Substitutions in a minibinder against a nuclear transport factor 2 family protein

The target was a nuclear transport factor 2 family protein from Bacteroidota.

Target sequence: MKNLTVALFLLACRLSFAQTTTTDTLAVHSIEGIVNQGFEMLSNINGDISNLDRMRELYLPDARFTILYHPNDSFPVAYESVSLNEFFEYMKEEHEYYEKGFVQYEIGKVINEYNGIANVFQSFYAKDSDNEEARGISSYQLIYFDDRWWISDVLWTANTNGVKIPEKYLTNQKDNATKPTR

Starting minibinder sequence: MKEKIKKRVLEKIEKKFGKPLAKYFRVEKLSKPAPIFKFVALYDKDGKPHLIALTHKELEVLLELIKELQ

The predicted pose of the binder on its target:
Amino acid sequence: MKNLTVALFLLACRLSFAQTTTTDTLAVHSIEGIVNQGFEMLSNINGDISNLDRMRELYLPDARFTILYHPNDSFPVAYESVSLNEFFEYMKEEHEYYEKGFVQYEIGKVINEYNGIANVFQSFYAKDSDNEEARGISSYQLIYFDDRWWISDVLWTANTNGVKIPEKYLTNQKDNATKPTR
Amino acid sequence: MKEKIKKRVLEKIEKKFGKPLAKYFRVEKLSKPAPIFKFVALYDKDGKPHLIALTHKELEVLLELIKELQ
Repeated sequence: MKNLTVALFLLACRLSFAQTTTTDTLAVHSIEGIVNQGFEMLSNINGDISNLDRMRELYLPDARFTILYHPNDSFPVAYESVSLNEFFEYMKEEHEYYEKGFVQYEIGKVINEYNGIANVFQSFYAKDSDNEEARGISSYQLIYFDDRWWISDVLWTANTNGVKIPEKYLTNQKDNATKPTR
Repeated sequence: MKEKIKKRVLEKIEKKFGKPLAKYFRVEKLSKPAPIFKFVALYDKDGKPHLIALTHKELEVLLELIKELQ
């Protein structure tokens, strides 16, 4: 159970614990921090778009957002790629949809880093406002530049074609006690 | 805002498929989920599906445009 995540969210209402995680503070000094902040901001948008300008600051200006879509067997594989400006314009337009409920959870995350570049495979669960559920991988490319991390690209895809998510990306500390947070 | 989204949908379709929406299209919502985007199939008169990603508002506009064209 992620009661710490819930506690941090409730503590944000109190401001005593979550002041360093408010919209005025970016978690850009670690790879896990910047990825978690982007994921959590989208997870908690819930029709509140006041954090979108801060969320944009996590990304390089030229960042791309790309989904690879695996339809049923009757259709070819498809993709869509959008710019940072397009992505955030769409998020603003879609806020009423997110008010109806959008839920996502991280299942696990693997980070690879070398000399100021990084990638992350983050497994997720998502449920759309119309109750469509998906499990999949979000892939992040990152650079360290100007004393901080920046997200340069995001890709994602769901396992809707029966391709299992490899176990190494499904590590979470709840079910895999070999890596508890203690 | 509806006129902005309508213009964008029409431009997206013509750019992606090389022909205007004014040709007859039937829309099928695809059952496999895609976070953030909604993938749909647009059918031309030959019955061939053409896949496109839309936001929820873009899909609403597309459905209205298709109804106006029959």

All structures and binding outcomes here were computed predictions, untested by experiment.

1. When T55S was introduced into the starting design, predicted binding held about steady. Threonine in this binder loop had rested against target Y90 and E94. Serine, a methyl group smaller, kept both contacts and added a hydrogen bond to E94, but to no clear advantage. The starting sequence remained the working design.

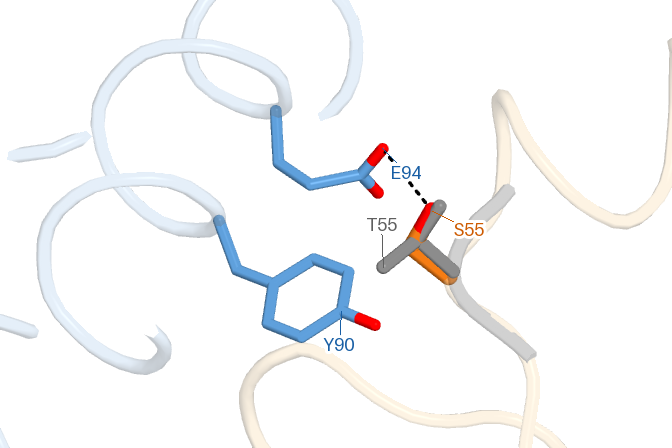
T55S beside target Y90 and E94, with the old side chain in gray, the new one in orange and target residues in blue. Here and below, any dashes link polar atoms that lie close in one sampled model; the text counts only contacts that most of the models share.

2. Predicted engagement of the target by the K32S variant persisted essentially unchanged. The loop lysine had lain along target Y69, P71, N72 and T160, whereas serine made only a backbone hydrogen bond to target E132. Binder S31 took over the backbone bond to Y69, which may have offset the lost packing. The substitution was not retained.

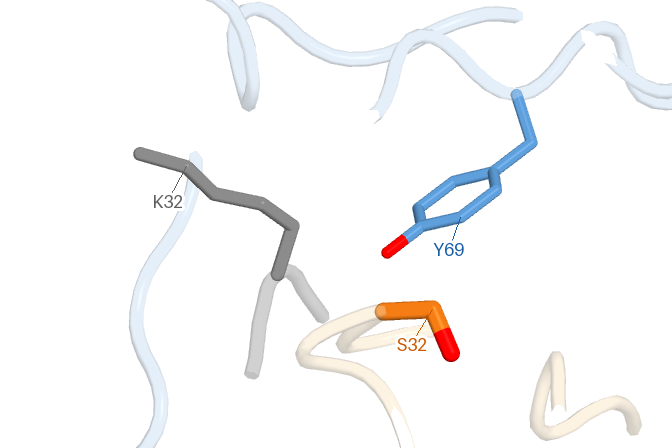
K32S near target Y69, with the old binder laid onto the new pose.

3. Owing to A41V+L69K+Q70K, the modelled complex weakened, and the variant was discarded. Valine in the binder's second strand met target F75 as alanine had, and binder positions 69 and 70 had no lasting target contact before or after. Binder K32 lost its packing against target Y69, but backbone hydrogen bonds formed elsewhere, so the contacts offered no clear explanation.

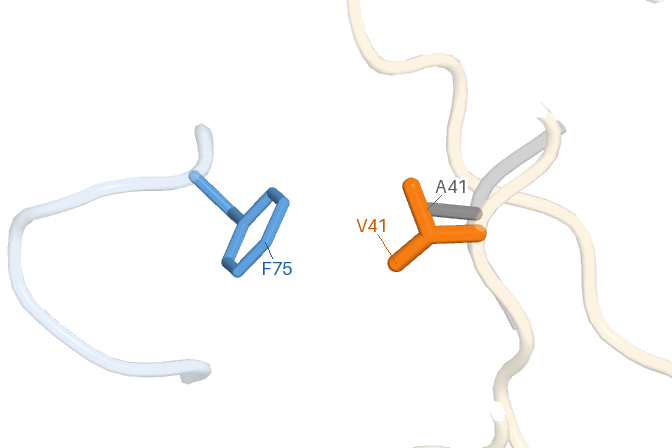
A41V beside target F75.

4. In this model, E28Q+L30Y+F37Y appeared to leave the binder worse at binding the target. In the binder's first strand, Q28 lost a marginal contact with target F75, and Y30 kept F75 but gave up target Y69. Loop residue Y37 no longer reached target V82 or W156, perhaps because its hydroxyl suited that nonpolar surface poorly. The working design stayed the same.

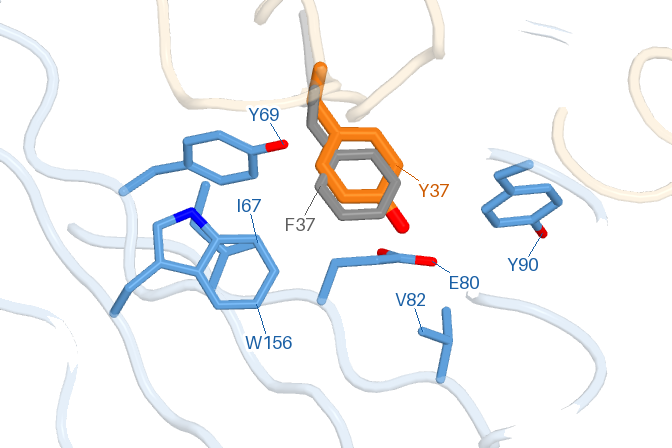
F37Y among target I67, Y69, E80, V82, Y90 and W156.

5. When K32S+L51V+T55S was introduced, predicted binding improved, and this variant became the working design. The shorter V51, in the binder's third strand, exchanged target F75 for Y69 while keeping P76 and A78. Binder S32 lay against target Y69, and binder S55 hydrogen-bonded to target E94. Each serine had been neutral alone, so the gain presumably arose from L51V or from the combination.

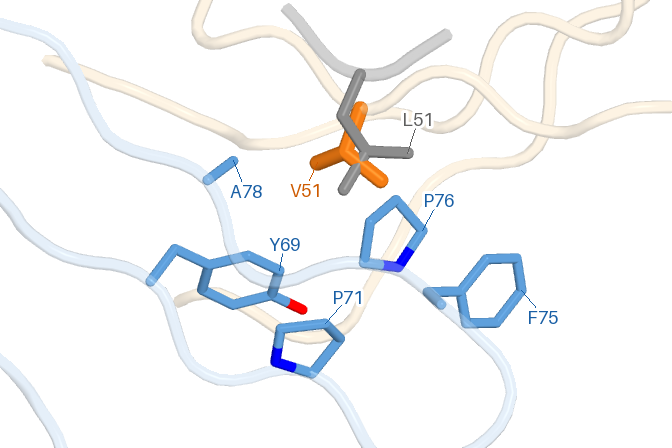
L51V with target Y69, P71, F75, P76 and A78.

6. Predicted engagement by the A34G+F37Q+E58T variant waned sharply, and it was dropped. Binder F37 had leaned on target E80 and Y90, which glutamine only grazed, while loop position 34 remained peripheral. In the binder's second helix, T58 lost glutamate's hydrogen bond and packing with Y90. Binder K12 and S55 also released that tyrosine, suggesting that a whole cluster of interactions around it had loosened.

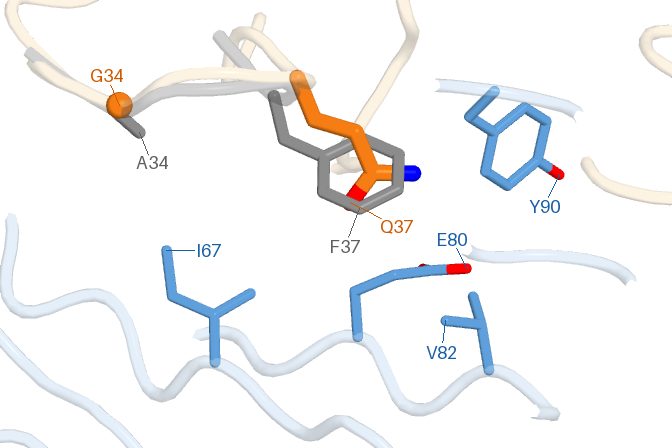
F37Q and A34G with target I67, E80, V82 and Y90.

7. With H56S, the modelled complex stayed about as stable as before. At the start of the binder's second helix, serine preserved histidine's hydrogen bonds to target E94 and its contact with target Y97, losing only the packing against E94. The imidazole ring thus seemed dispensable, although the working design kept it.

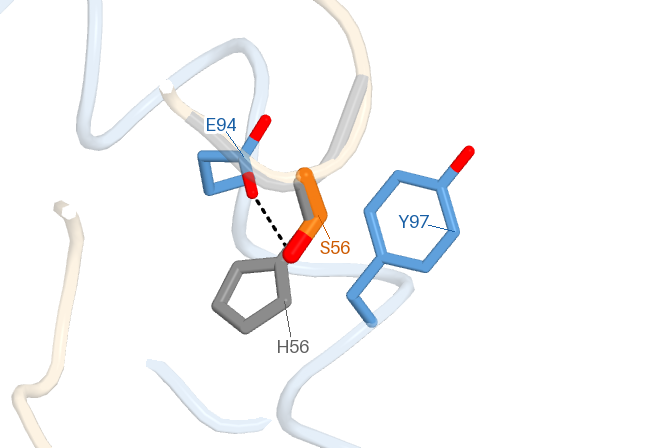
H56S beside target E94 and Y97.

8. In this model, K4R+R8M+F39G appeared to make the binder less able to hold the target, and it was set aside. F39, in the binder's second strand, had covered target I67, Y69 and A78, and glycine probably left that hydrophobic patch poorly filled. In the binder's first helix, R4 kept the salt bridge to target E93, but uncharged M8 lost its own and merely brushed target Y90.

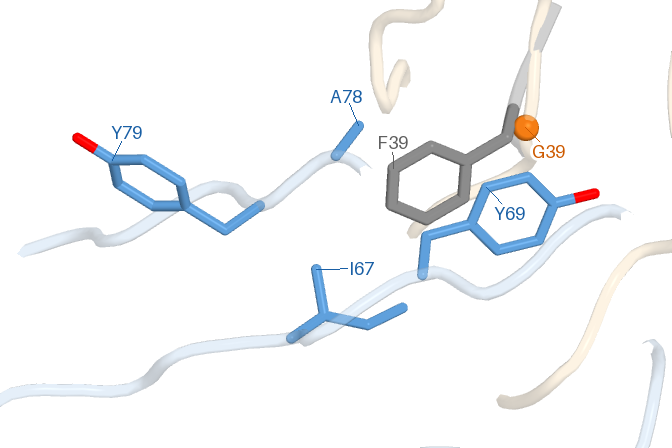
F39G opposite target I67, Y69, A78 and Y79.

9. When A34Q+P49V+L63K entered the working design, predicted binding improved, and all three substitutions were carried forward. Binder A34 had scarcely reached the target, whereas the longer, polar glutamine met target I67 and hydrogen-bonded to target W156. Binder V49, in the third strand, touched target F75 as proline had, and helical position 63 stayed clear of the interface. Q34 was the likeliest contributor, though it was not tested alone.

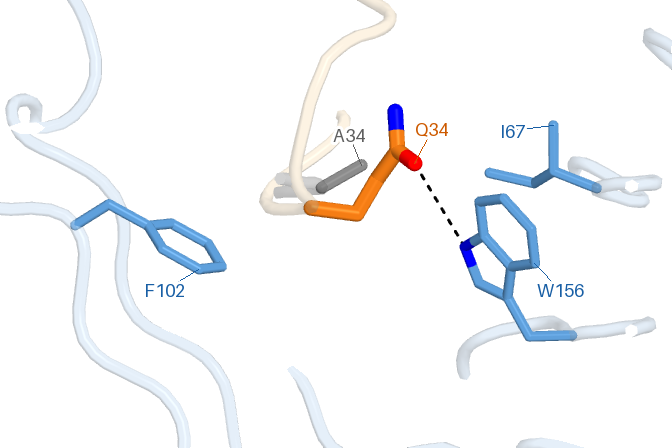
A34Q with target I67, F102 and W156.

10. Predicted engagement by the H56M variant remained much the same, and histidine was retained. Methionine reproduced the backbone hydrogen bond to target E94 and the contact with target Y97. Together with the serine result, this suggested that binder position 56 could serve through its main chain while carrying quite different side chains.

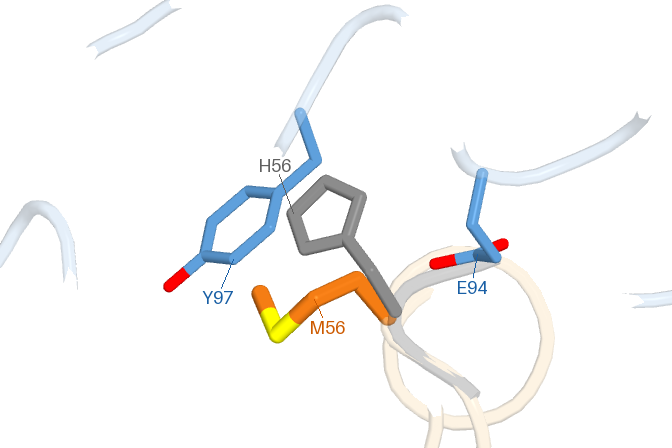
H56M beside target E94 and Y97.

11. Owing to S31G, the modelled complex strengthened, and glycine joined the working design. Serine in the binder's first strand had hydrogen-bonded to target Y69 and E132, both of which glycine hardly touched. However, binder P33 moved from target D128 onto I67 and Y69, and binder K29 switched its salt bridge from target D130 to E132. Glycine's backbone freedom may have let the adjoining loop seat better, outweighing the bonds surrendered.

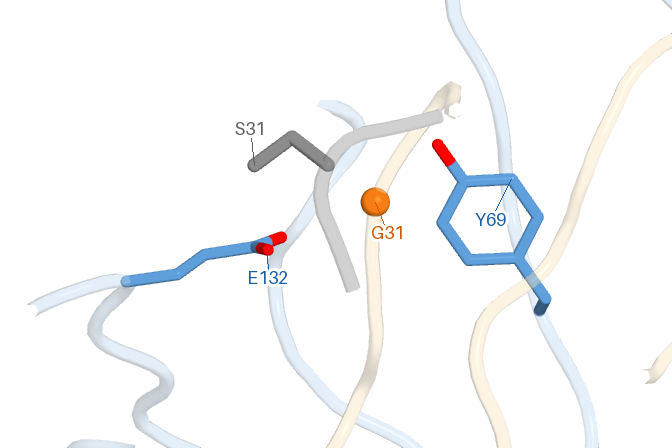
S31G near target Y69 and E132.

12. In this model, L30Q+F37V+E58R appeared to leave the binder far worse at binding, and it was not kept. Binder F37 had spanned target I67, E80, V82 and Y90, but the smaller valine reached only Y90. Binder Q30 lost the backbone hydrogen bond to target Y69. Because binder R58 kept its hold on Y90 and added a salt bridge to target E93, the other two substitutions seemed the likelier causes.

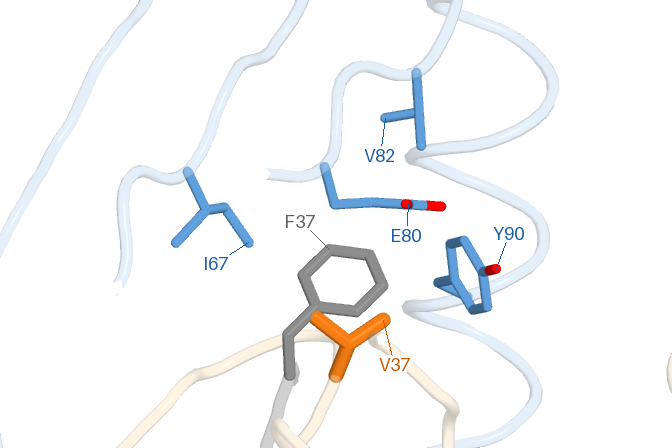
F37V among target I67, E80, V82 and Y90.

13. When K6V+Q34F+I36G was introduced, predicted binding declined steeply, and the variant was rejected. Binder Q34 had hydrogen-bonded to target D128, E132 and W156. Phenylalanine lost those bonds and lay among target L42, F65, F87, V154 and W156 in a shifted pose. Binder G36 lacked isoleucine's packing against target Y90, M91 and E94, while binder position 6 stayed out of contact. The new hydrophobic contacts evidently did not compensate for the disturbed loop.

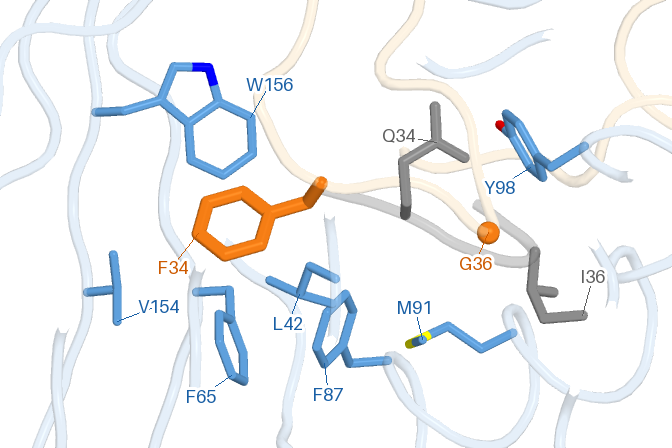
Q34F and I36G with target L42, F65, F87, M91, Y98, V154 and W156, the old binder laid onto the new pose.

14. Predicted engagement by the R8D+K12P+A53G variant fell greatly, leaving the working design unchanged. In the binder's first helix, R8 and K12 had formed salt bridges with target E93 and E80, respectively, and both had contacted target Y90. Neither replacement maintained any contact. Aspartate was probably repelled by this acidic surface, and proline may have distorted the helix. Binder G53 traded packing against E80 for a backbone hydrogen bond.

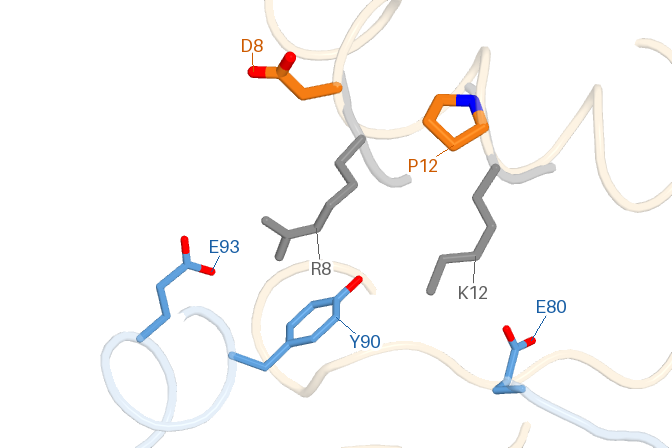
R8D and K12P opposite target E80, Y90 and E93.

15. Owing to K4F+F37Y+F39W, the modelled complex weakened markedly, and the variant was abandoned. Binder F4 could not replace lysine's salt bridge to target E93. Binder Y37 lost target V82 and Y90, echoing the poorer packing of tyrosine in variant 4. Binder W39 touched the same target residues as phenylalanine had, so any penalty from its bulk was not evident in its own contacts.

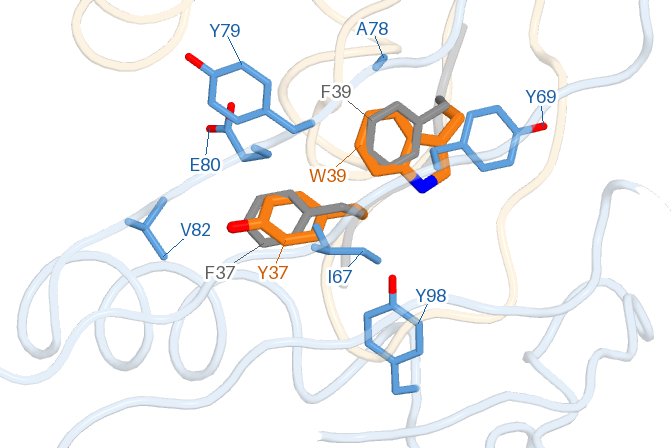
F39W and F37Y with target I67, Y69, A78, Y79, E80, V82 and Y98.

16. In this model, K29P+A53F+H56G appeared to make the binder a much poorer partner, and it was discarded. Binder P29 lost the salt bridge to target E132 and may have strained the first strand. In the third strand, F53 kept target E80 and extended to target Y90, possibly crowding binder K12 and R8, which lost their respective contacts with those residues. Binder G56 kept its backbone bond to target E94 but lost target Y97.

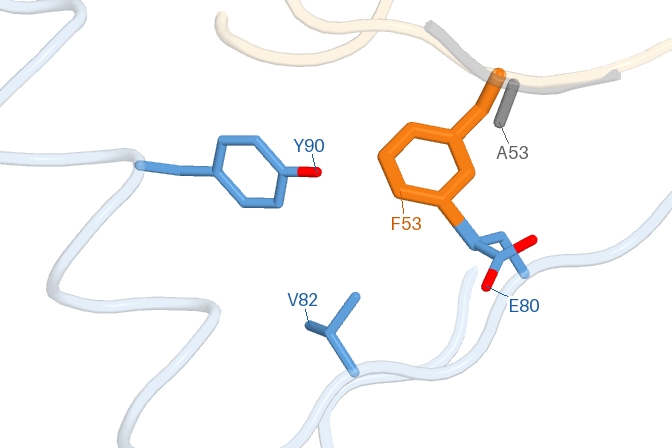
A53F beside target E80, V82 and Y90.

17. When K4R alone was introduced, predicted binding held about level, and lysine was kept. Arginine made the same salt bridge from the binder's first helix to target E93, so either cation seemed adequate. Binder K38 lost its hydrogen bond to target Y97 at no apparent cost. This also suggested that the decline in variant 8 had come from R8M, F39G or both.

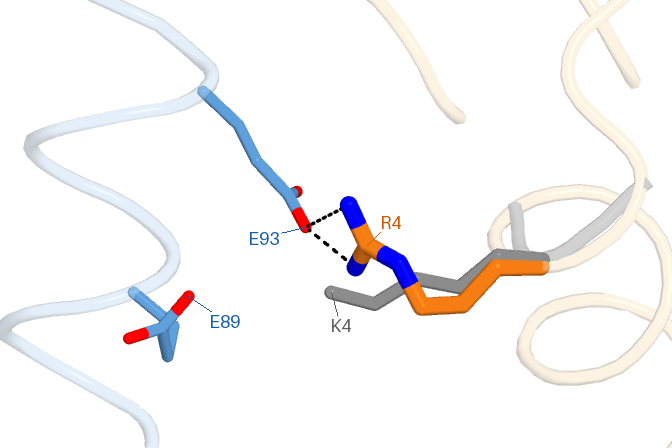
K4R near target E89 and E93.

18. Predicted engagement by the V51I variant persisted with little change, and valine was retained. Isoleucine, similarly branched and one carbon larger, lay against the same target residues, F75, P76 and A78. Binder F37 lost contact with target E80, and binder K38 its hydrogen bond to target Y97, but the site appeared to tolerate either side chain.

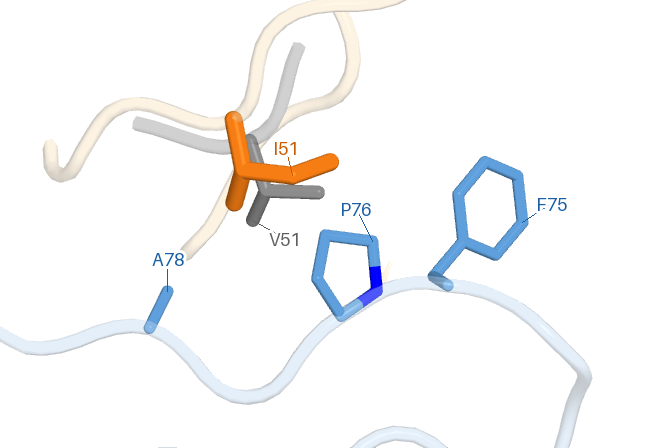
V51I against target F75, P76 and A78.

The best design overall was variant 11, which carried S31G+K32S+A34Q+P49V+L51V+T55S+L63K. It was predicted to bind far better than the starting design, through a confidently modelled interface.

Final sequence: MKEKIKKRVLEKIEKKFGKPLAKYFRVEKLGSPQPIFKFVALYDKDGKVHVIALSHKELEVLKELIKELQ

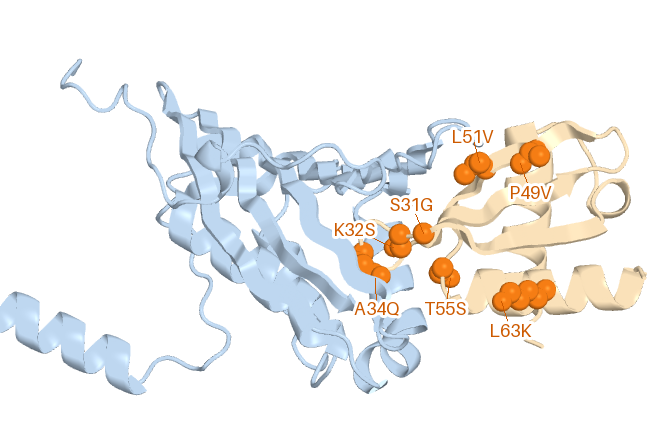
The whole final complex, with the target in pale blue, the binder in pale orange and side chains that differ from the start as orange spheres.

The predictions favored a closely fitted binder loop, preceded by glycine at 31 and carrying glutamine at 34 to hydrogen-bond with target D128, E132 and W156. Hydrophobic binder side chains followed: I36 against target Y90 and M91, F37 across target I67, V82 and Y90, and F39 over target I67, Y69 and A78. Every variant that replaced F37 fared worse, although each also carried other substitutions.

Around this core, the predictions favored positive charges at binder positions 4, 8, 12 and 29, facing target E93, E80 and E132. Valine or isoleucine suited binder position 51 and alanine suited 53, while binder S55 and E58 supplied hydrogen bonds to target E94 and Y90. Binder positions 32 and 56 were tolerant. The changes to avoid, all inferred from combined substitutions, were smaller or more polar residues at 37, glycine at 36 or 39, aromatic bulk at 34 or 53, loss of the positive charges, and proline within the first helix or first strand.